The target is a DUF982 domain-containing protein from Rhodobacterales: MPTSPRIPFDQMPAPQQAGILCNDPRFQRFAAMRCGLPGQQFGETAAAAYLRNCCKITSRNALSTDPTAAKAFEALKTSFDGWTGKQAMPRGKGR

The starting binder is a nanobody (VHH): QVQLVESGGGVVQPGRSLRLSCAASGFTSSNTIMGWYRQAPGKQRELVASILDFIGSINYADSVKGRFTISRDNSKNTMYLQMNSLKPEDTAVYYCAKGTIGPSGPKKKYWGQGTQVTVSS

The predicted pose of the binder on its target:
Amino acid sequence: MPTSPRIPFDQMPAPQQAGILCNDPRFQRFAAMRCGLPGQQFGETAAAAYLRNCCKITSRNALSTDPTAAKAFEALKTSFDGWTGKQAMPRGKGR
Amino acid sequence: QVQLVESGGGVVQPGRSLRLSCAASGFTSSNTIMGWYRQAPGKQRELVASILDFIGSINYADSVKGRFTISRDNSKNTMYLQMNSLKPEDTAVYYCAKGTIGPSGPKKKYWGQGTQVTVSS
Repeated sequence: MPTSPRIPFDQMPAPQQAGILCNDPRFQRFAAMRCGLPGQQFGETAAAAYLRNCCKITSRNALSTDPTAAKAFEALKTSFDGWTGKQAMPRGKGR
Repeated sequence: QVQLVESGGGVVQPGRSLRLSCAASGFTSSNTIMGWYRQAPGKQRELVASILDFIGSINYADSVKGRFTISRDNSKNTMYLQMNSLKPEDTAVYYCAKGTIGPSGPKKKYWGQGTQVTVSS
């Protein structure tokens, strides 16, 4: 069975990225925390509702067609990445 | 214009009940979190109960579960907090709040003026 190269997350279309995030347990926990319910167990449906509310959209497809929604989604991903420590964050002075 | 007005606070003996009301005006149907918070003297404001409309869930602080009930009458744009079996530790100013959530964190959250609840013998 040949190994296929995986598309890096950042290169996927935004609607696909959103689907992956909504199924990620870390993002589900992040969404619960951002809704003021730290420790509440969110599932995919709750995380998806949170994402759509943040981006002011009714459908994930708008993330690829509406520039305002795309900007909101980038900000949401940046906030999530900061929360997880997904980027190596240097211990040092802030900006 | 967005407004939240609380009512129903007062002084009661332990074991008694109170019902708080929060009348909301100027909000659109896109509001996403509604809830009751309380702040006792010298303490931080804490969540008591919340309704997340976009999920359809209701949540309570552990300290009030089984005693307090949050509800809403959409026809009157009014949220309620039924507080049963009140204890002295429930003494606080109670605030209703309504807010939207943004991608970088919470957006503007609107607060009422607060209503005092005092539980004492």

The site comprises a helix ending at target Arg34 and Cys35, the following loop with Gly36, Leu37 and Phe42, and helical surfaces spanning Ala46 to Cys54 and Ala72 to Ser79. Residues are numbered sequentially along each chain, not by an antibody scheme. All structures and binding effects described here are computed, and none is measured.

At the start, binder Ile33 in CDR1 rests on target Cys35. In CDR2, Leu52 meets target Cys35 and Leu37, Phe54 lies against Cys35, Ala49 and Tyr50, and Ile55 covers Phe42 and Ala46, while binder Asn59 contacts Leu37 and hydrogen-bonds to Gln40. In CDR3, Ile101 leans on target Tyr50, and Pro103 sits among target Cys54, Ala72, Ala75 and Leu76, with a backbone hydrogen bond to Ser79.

Round 1 makes the replacement S50Q in CDR2, which is predicted to be advantageous. The serine only grazes target Leu37, whereas the longer glutamine lies against it and hydrogen-bonds to the backbone of target Cys35. The added reach seems to outweigh the loss of contact between binder Leu52 and Leu37. This variant becomes the running best.

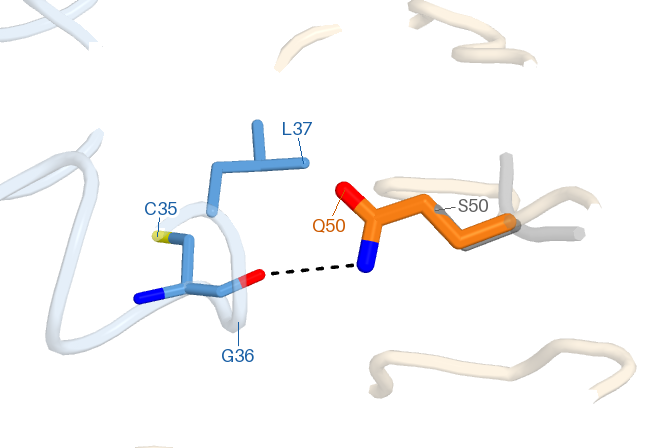
S50Q beside target Cys35, Gly36 and Leu37, with the old side chain in gray, the new one in orange and target residues in blue. Dashes in these pictures mark polar contacts in a single prediction; the text counts only contacts that most of the models share.

In round 2, N31M in CDR1 scores far below the running best and is dropped. Binder Asn31 makes only glancing contact with target Asn53 and Lys56, and with methionine the model cannot place the binder reliably. A longer, nonpolar side chain may suit these polar neighbours poorly, but such light contacts do not explain so large an effect.

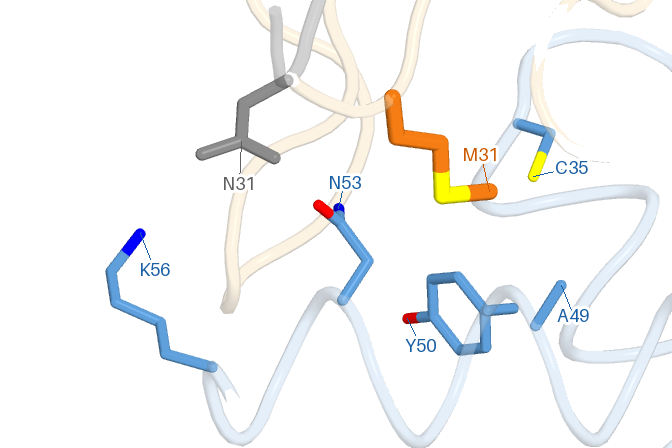
N31M, with target residues including Tyr50, Asn53 and Lys56.

Round 3 tests F54W in CDR2, and the variant is predicted to bind more weakly. In the running best, the phenylalanine lies against target Cys35, Tyr50 and Asn53. Tryptophan keeps Cys35 but trades the others for Ala49, which suggests that the larger ring cannot settle on the helix in the same way. Phe54 stays.

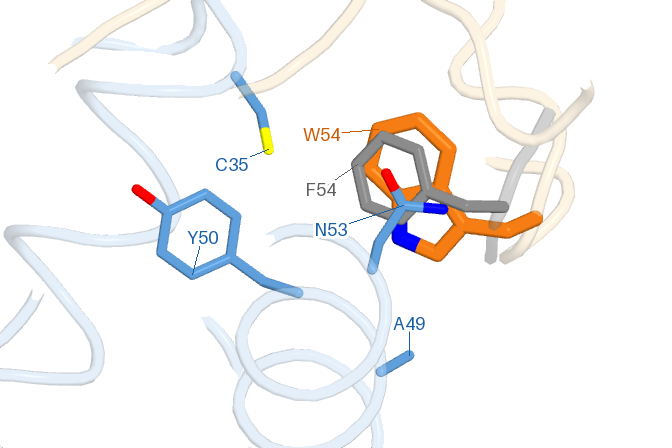
F54W among target Cys35, Ala49, Tyr50 and Asn53.

With L52Y in CDR2, the round 4 design is far less likely to bind, by the model. Leucine rests on target Cys35, while the tyrosine variant yields no dependable arrangement of the complex. A bulky, rigid ring with a polar tip is plausibly hard to accommodate here, and the replacement is not kept.

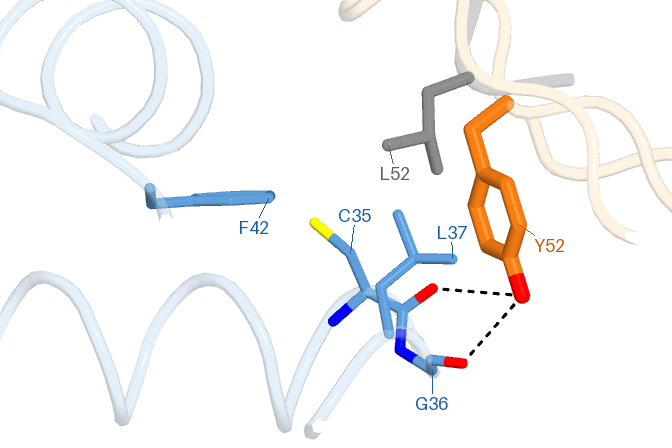
L52Y near target Cys35, Gly36, Leu37 and Phe42.

Round 5 introduces T32D in CDR1, which is predicted to be helpful. Threonine has no lasting contact with the target, but aspartate hydrogen-bonds to target Asn53. A carboxylate is a good acceptor for an asparagine amide, and that pairing probably accounts for the gain. Target Cys35 also changes partners, gaining binder Ile101 and losing close contact with Ile33. The running best now carries S50Q+T32D.

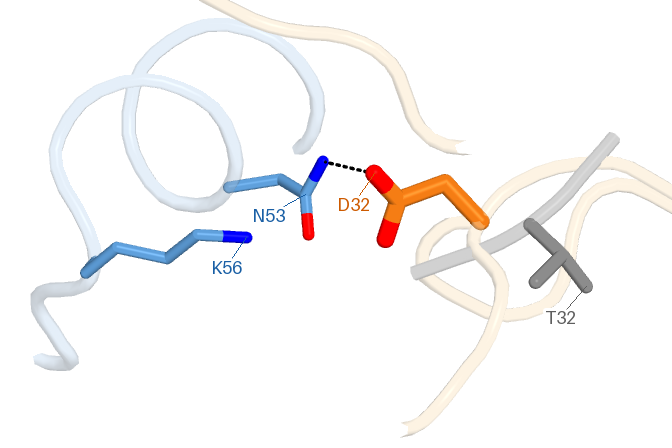
T32D with target Asn53 and Lys56.

In round 6, I33G in CDR1 is predicted to be severely damaging. The isoleucine by now only brushes target Cys35; glycine makes no consistent contact, and binder Gln50 also comes away from target Leu37. The direct loss is small, so Ile33 may matter by supporting its neighbours or restraining the loop, which a flexible glycine would do poorly. Ile33 is retained.

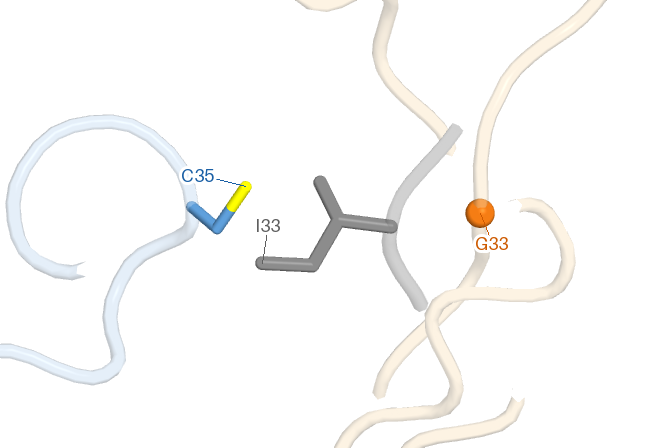
I33G next to target Cys35.

The round 7 replacement, I101S in CDR3, scores below the running best and is set aside. Isoleucine fits against target Cys35 and Tyr50, whereas serine merely skims Arg34, Tyr50, Asn53 and Cys54. Binder Asn31 gains contact with target Asn53, but the hydrogen bond from Asp32 is lost. A small polar side chain appears to leave this hydrophobic patch underfilled.

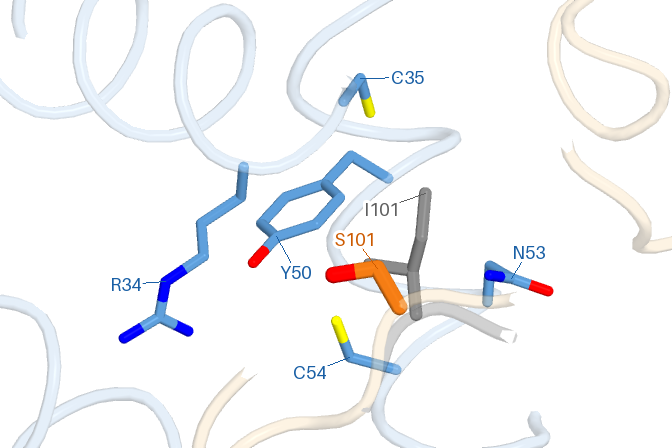
I101S amid target Arg34, Cys35, Tyr50, Asn53 and Cys54.

Round 8 tries Q50L, which is predicted to be tolerated, with essentially no change. Leucine gives up the hydrogen bond to the target Cys35 backbone, but keeps contact with Leu37 and adds Gly36, and binder Ile33 returns to Cys35. Nonpolar contact apparently makes up for the missing bond. The running best keeps Gln50.

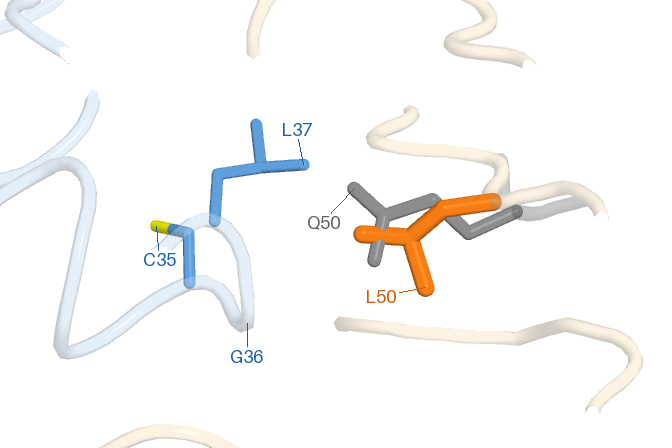
Q50L alongside target Cys35, Gly36 and Leu37.

In round 9, D32Y is predicted to be harmful. The hydrogen bond to target Asn53 disappears, and the tyrosine finds no stable partner on the target. Binder Ile33 regains target Cys35, but this seems insufficient compensation, in keeping with a useful role for the short hydrogen-bond acceptor. Asp32 remains.

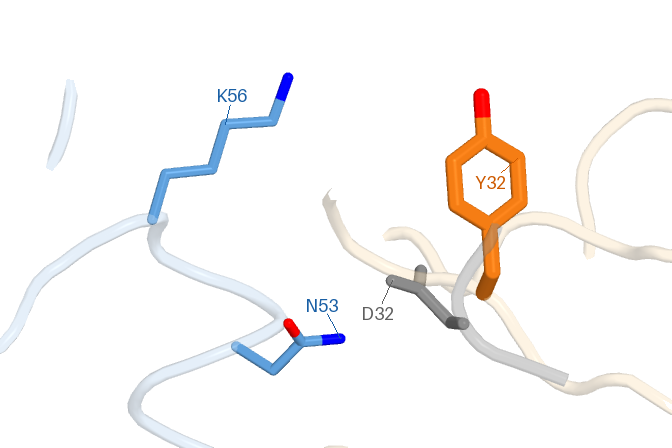
D32Y near target Asn53 and Lys56.

Round 10 makes G105Q in CDR3, and the design is predicted to bind much more weakly. Both residues touch target Arg34 only lightly, and the variant even gains a backbone hydrogen bond from binder Gly102 to Arg34, so the contacts do not explain the result. The loop may need a backbone shape that glycine adopts more easily. Gly105 is kept.

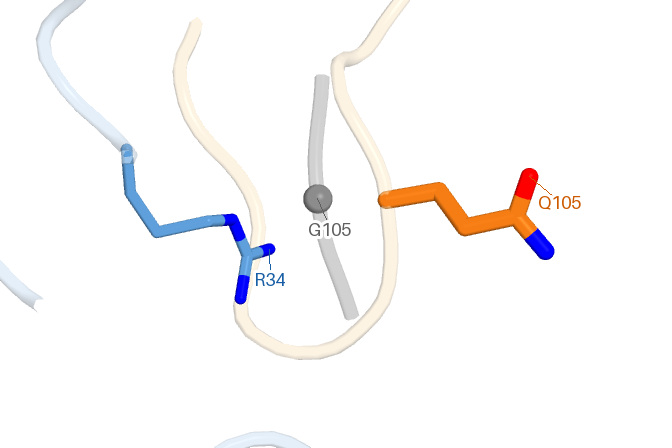
G105Q beside target Arg34.

L52Q, in round 11, scores far below the running best and is discarded. Glutamine lies against target Leu37 instead of Cys35. At the same time, binder Gln50 loses its contact with Leu37 and binder Asp32 its hydrogen bond to target Asn53. Taken with the tyrosine result, this suggests that position 52 needs an aliphatic side chain to keep the surrounding interface in place.

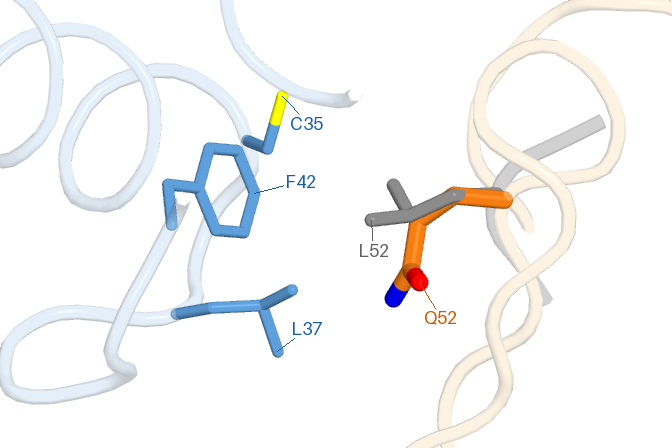
L52Q with target Cys35, Leu37 and Phe42.

Round 12 tests S104G in CDR3, which is predicted to be harmless but brings no gain. Serine sits at the fringe of target Arg34, Ala75 and Ser79, and glycine retains only a faint contact with Ser79. The serine side chain therefore seems to contribute little. The running best is unchanged.

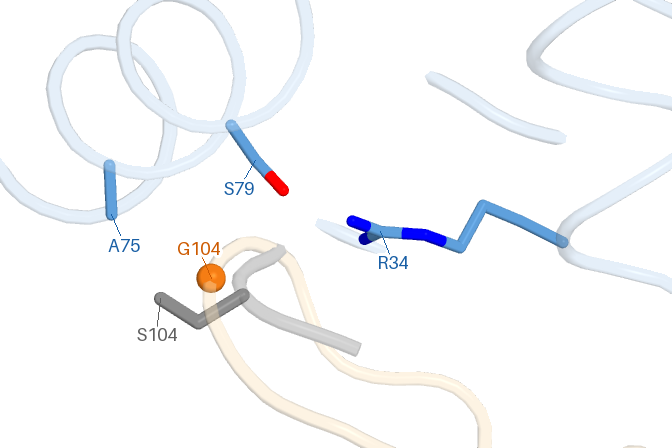
S104G near target Arg34, Ala75 and Ser79.

In round 13, I101F leaves the design much less likely to bind, by the model. Phenylalanine keeps target Cys35 and reaches Arg34, but loses the close contact that isoleucine makes with target Tyr50. Since serine also falls short, the position appears to depend on size and shape, with hydrophobicity alone not enough. Ile101 stays.

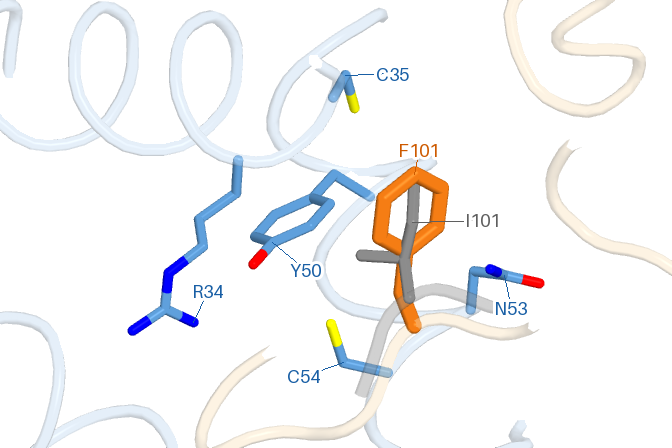
I101F among target Arg34, Cys35, Tyr50, Asn53 and Cys54.

Round 14 introduces P103L in CDR3, which is predicted to be highly damaging. Proline nestles among target Cys54, Ala72, Ala75 and Leu76 and makes a backbone hydrogen bond to Ser79. With leucine, no trustworthy bound structure emerges for comparison. The compact ring probably both fits this nonpolar surface and fixes the turn of the loop, and Pro103 is retained.

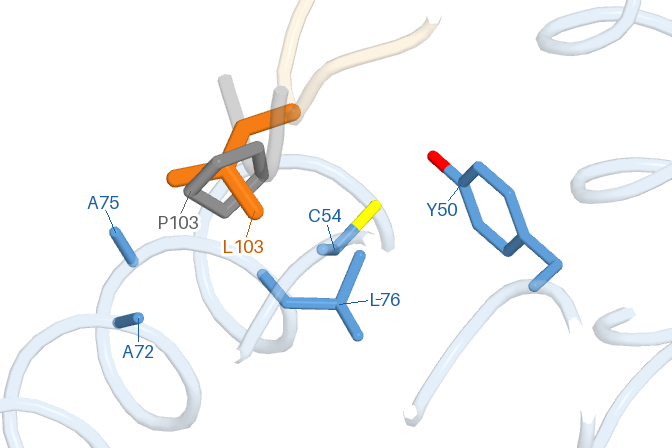
P103L with target Tyr50, Cys54, Ala72, Ala75 and Leu76.

The round 15 variant, Q50Y, is predicted to bind more weakly and is not carried forward. The new tyrosine rests on target Gly36, with neither the glutamine's hydrogen bond to Cys35 nor its contact with Leu37. Glutamine and leucine both engage Leu37 closely while serine and tyrosine do not, so that contact may be what matters most at binder position 50.

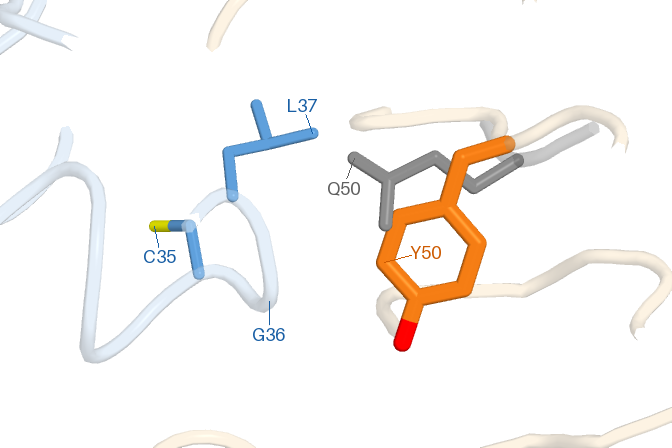
Q50Y next to target Cys35, Gly36 and Leu37.

In round 16, S57L in CDR2 scores below the running best. Serine has no persistent target contact, while leucine reaches target Gln40 and Phe42, and binder Leu52 picks up Leu37. However, binder Gln50 loses both its hydrogen bond to target Cys35 and its contact with Leu37. The new contacts seem to come at the expense of more useful ones, and Ser57 remains.

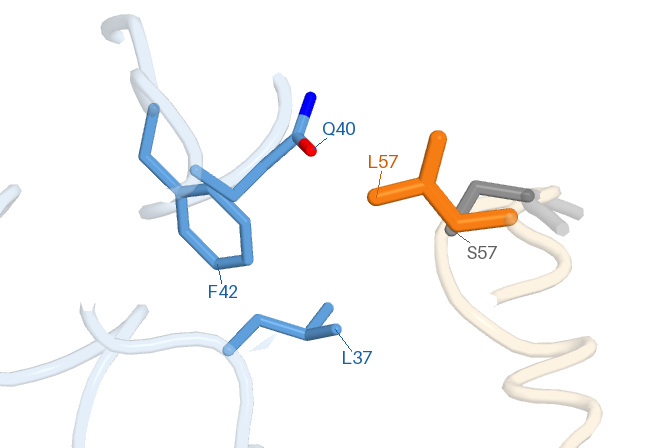
S57L beside target Leu37, Gln40 and Phe42.

Round 17 makes L52I, and the design is predicted to bind more tightly. Leucine rests on target Cys35, whereas isoleucine only brushes Cys35, Leu37 and Phe42, and binder Ile33 settles back against Cys35. These contacts do not clearly explain the gain. Isoleucine preserves the aliphatic character that tyrosine and glutamine lack, and its different branching may let its neighbours fit better. This variant becomes the running best.

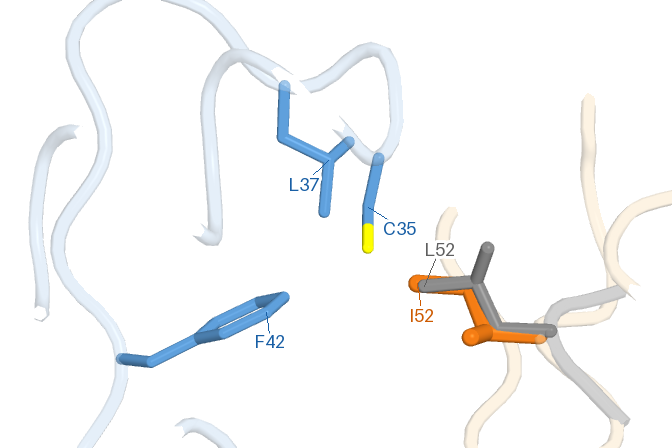
L52I near target Cys35, Leu37 and Phe42.

The best design overall carries T32D+S50Q+L52I. It scores far above the starting design, and its interface is predicted with confidence.

Its sequence is: QVQLVESGGGVVQPGRSLRLSCAASGFTSSNDIMGWYRQAPGKQRELVAQIIDFIGSINYADSVKGRFTISRDNSKNTMYLQMNSLKPEDTAVYYCAKGTIGPSGPKKKYWGQGTQVTVSS

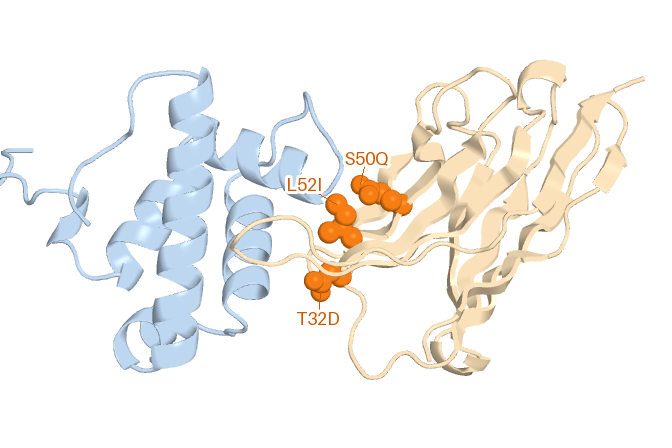
The whole final complex, with the target in pale blue, the binder in pale orange and the side chains changed by T32D+S50Q+L52I as orange spheres.

For this target, the predictions favor a closely fitted hydrophobic centre with well-placed hydrogen bonds around it. Binder Phe54 covers target Cys35, Ala49, Tyr50 and Asn53, supported by binder Ile33 on Cys35 and Ile101 on Tyr50, while binder Pro103 fills the patch formed by target Cys54, Ala72, Ala75 and Leu76. Binder Ile55 and Asn59 extend the interface over target Phe42, Ala46 and Leu37, although neither is varied here. Among the side chains tried, the model prefers aspartate at binder position 32 as an acceptor for target Asn53, a medium-length glutamine or leucine at 50 to reach target Leu37, and an aliphatic residue at 52, with isoleucine ahead of leucine.

The predictions disfavor aromatic rings at binder positions 32, 50, 52 and 101, a larger ring at 54, and polar replacements at 52 and 101. They also weigh against glycine at 33, methionine at 31, leucine at 57 or 103, and glutamine at 105. Light contact is a poor guide to which positions are free to change: the model tolerates glycine in place of Ser104, but heavily penalizes the replacements tried at Asn31, Ile33 and Gly105.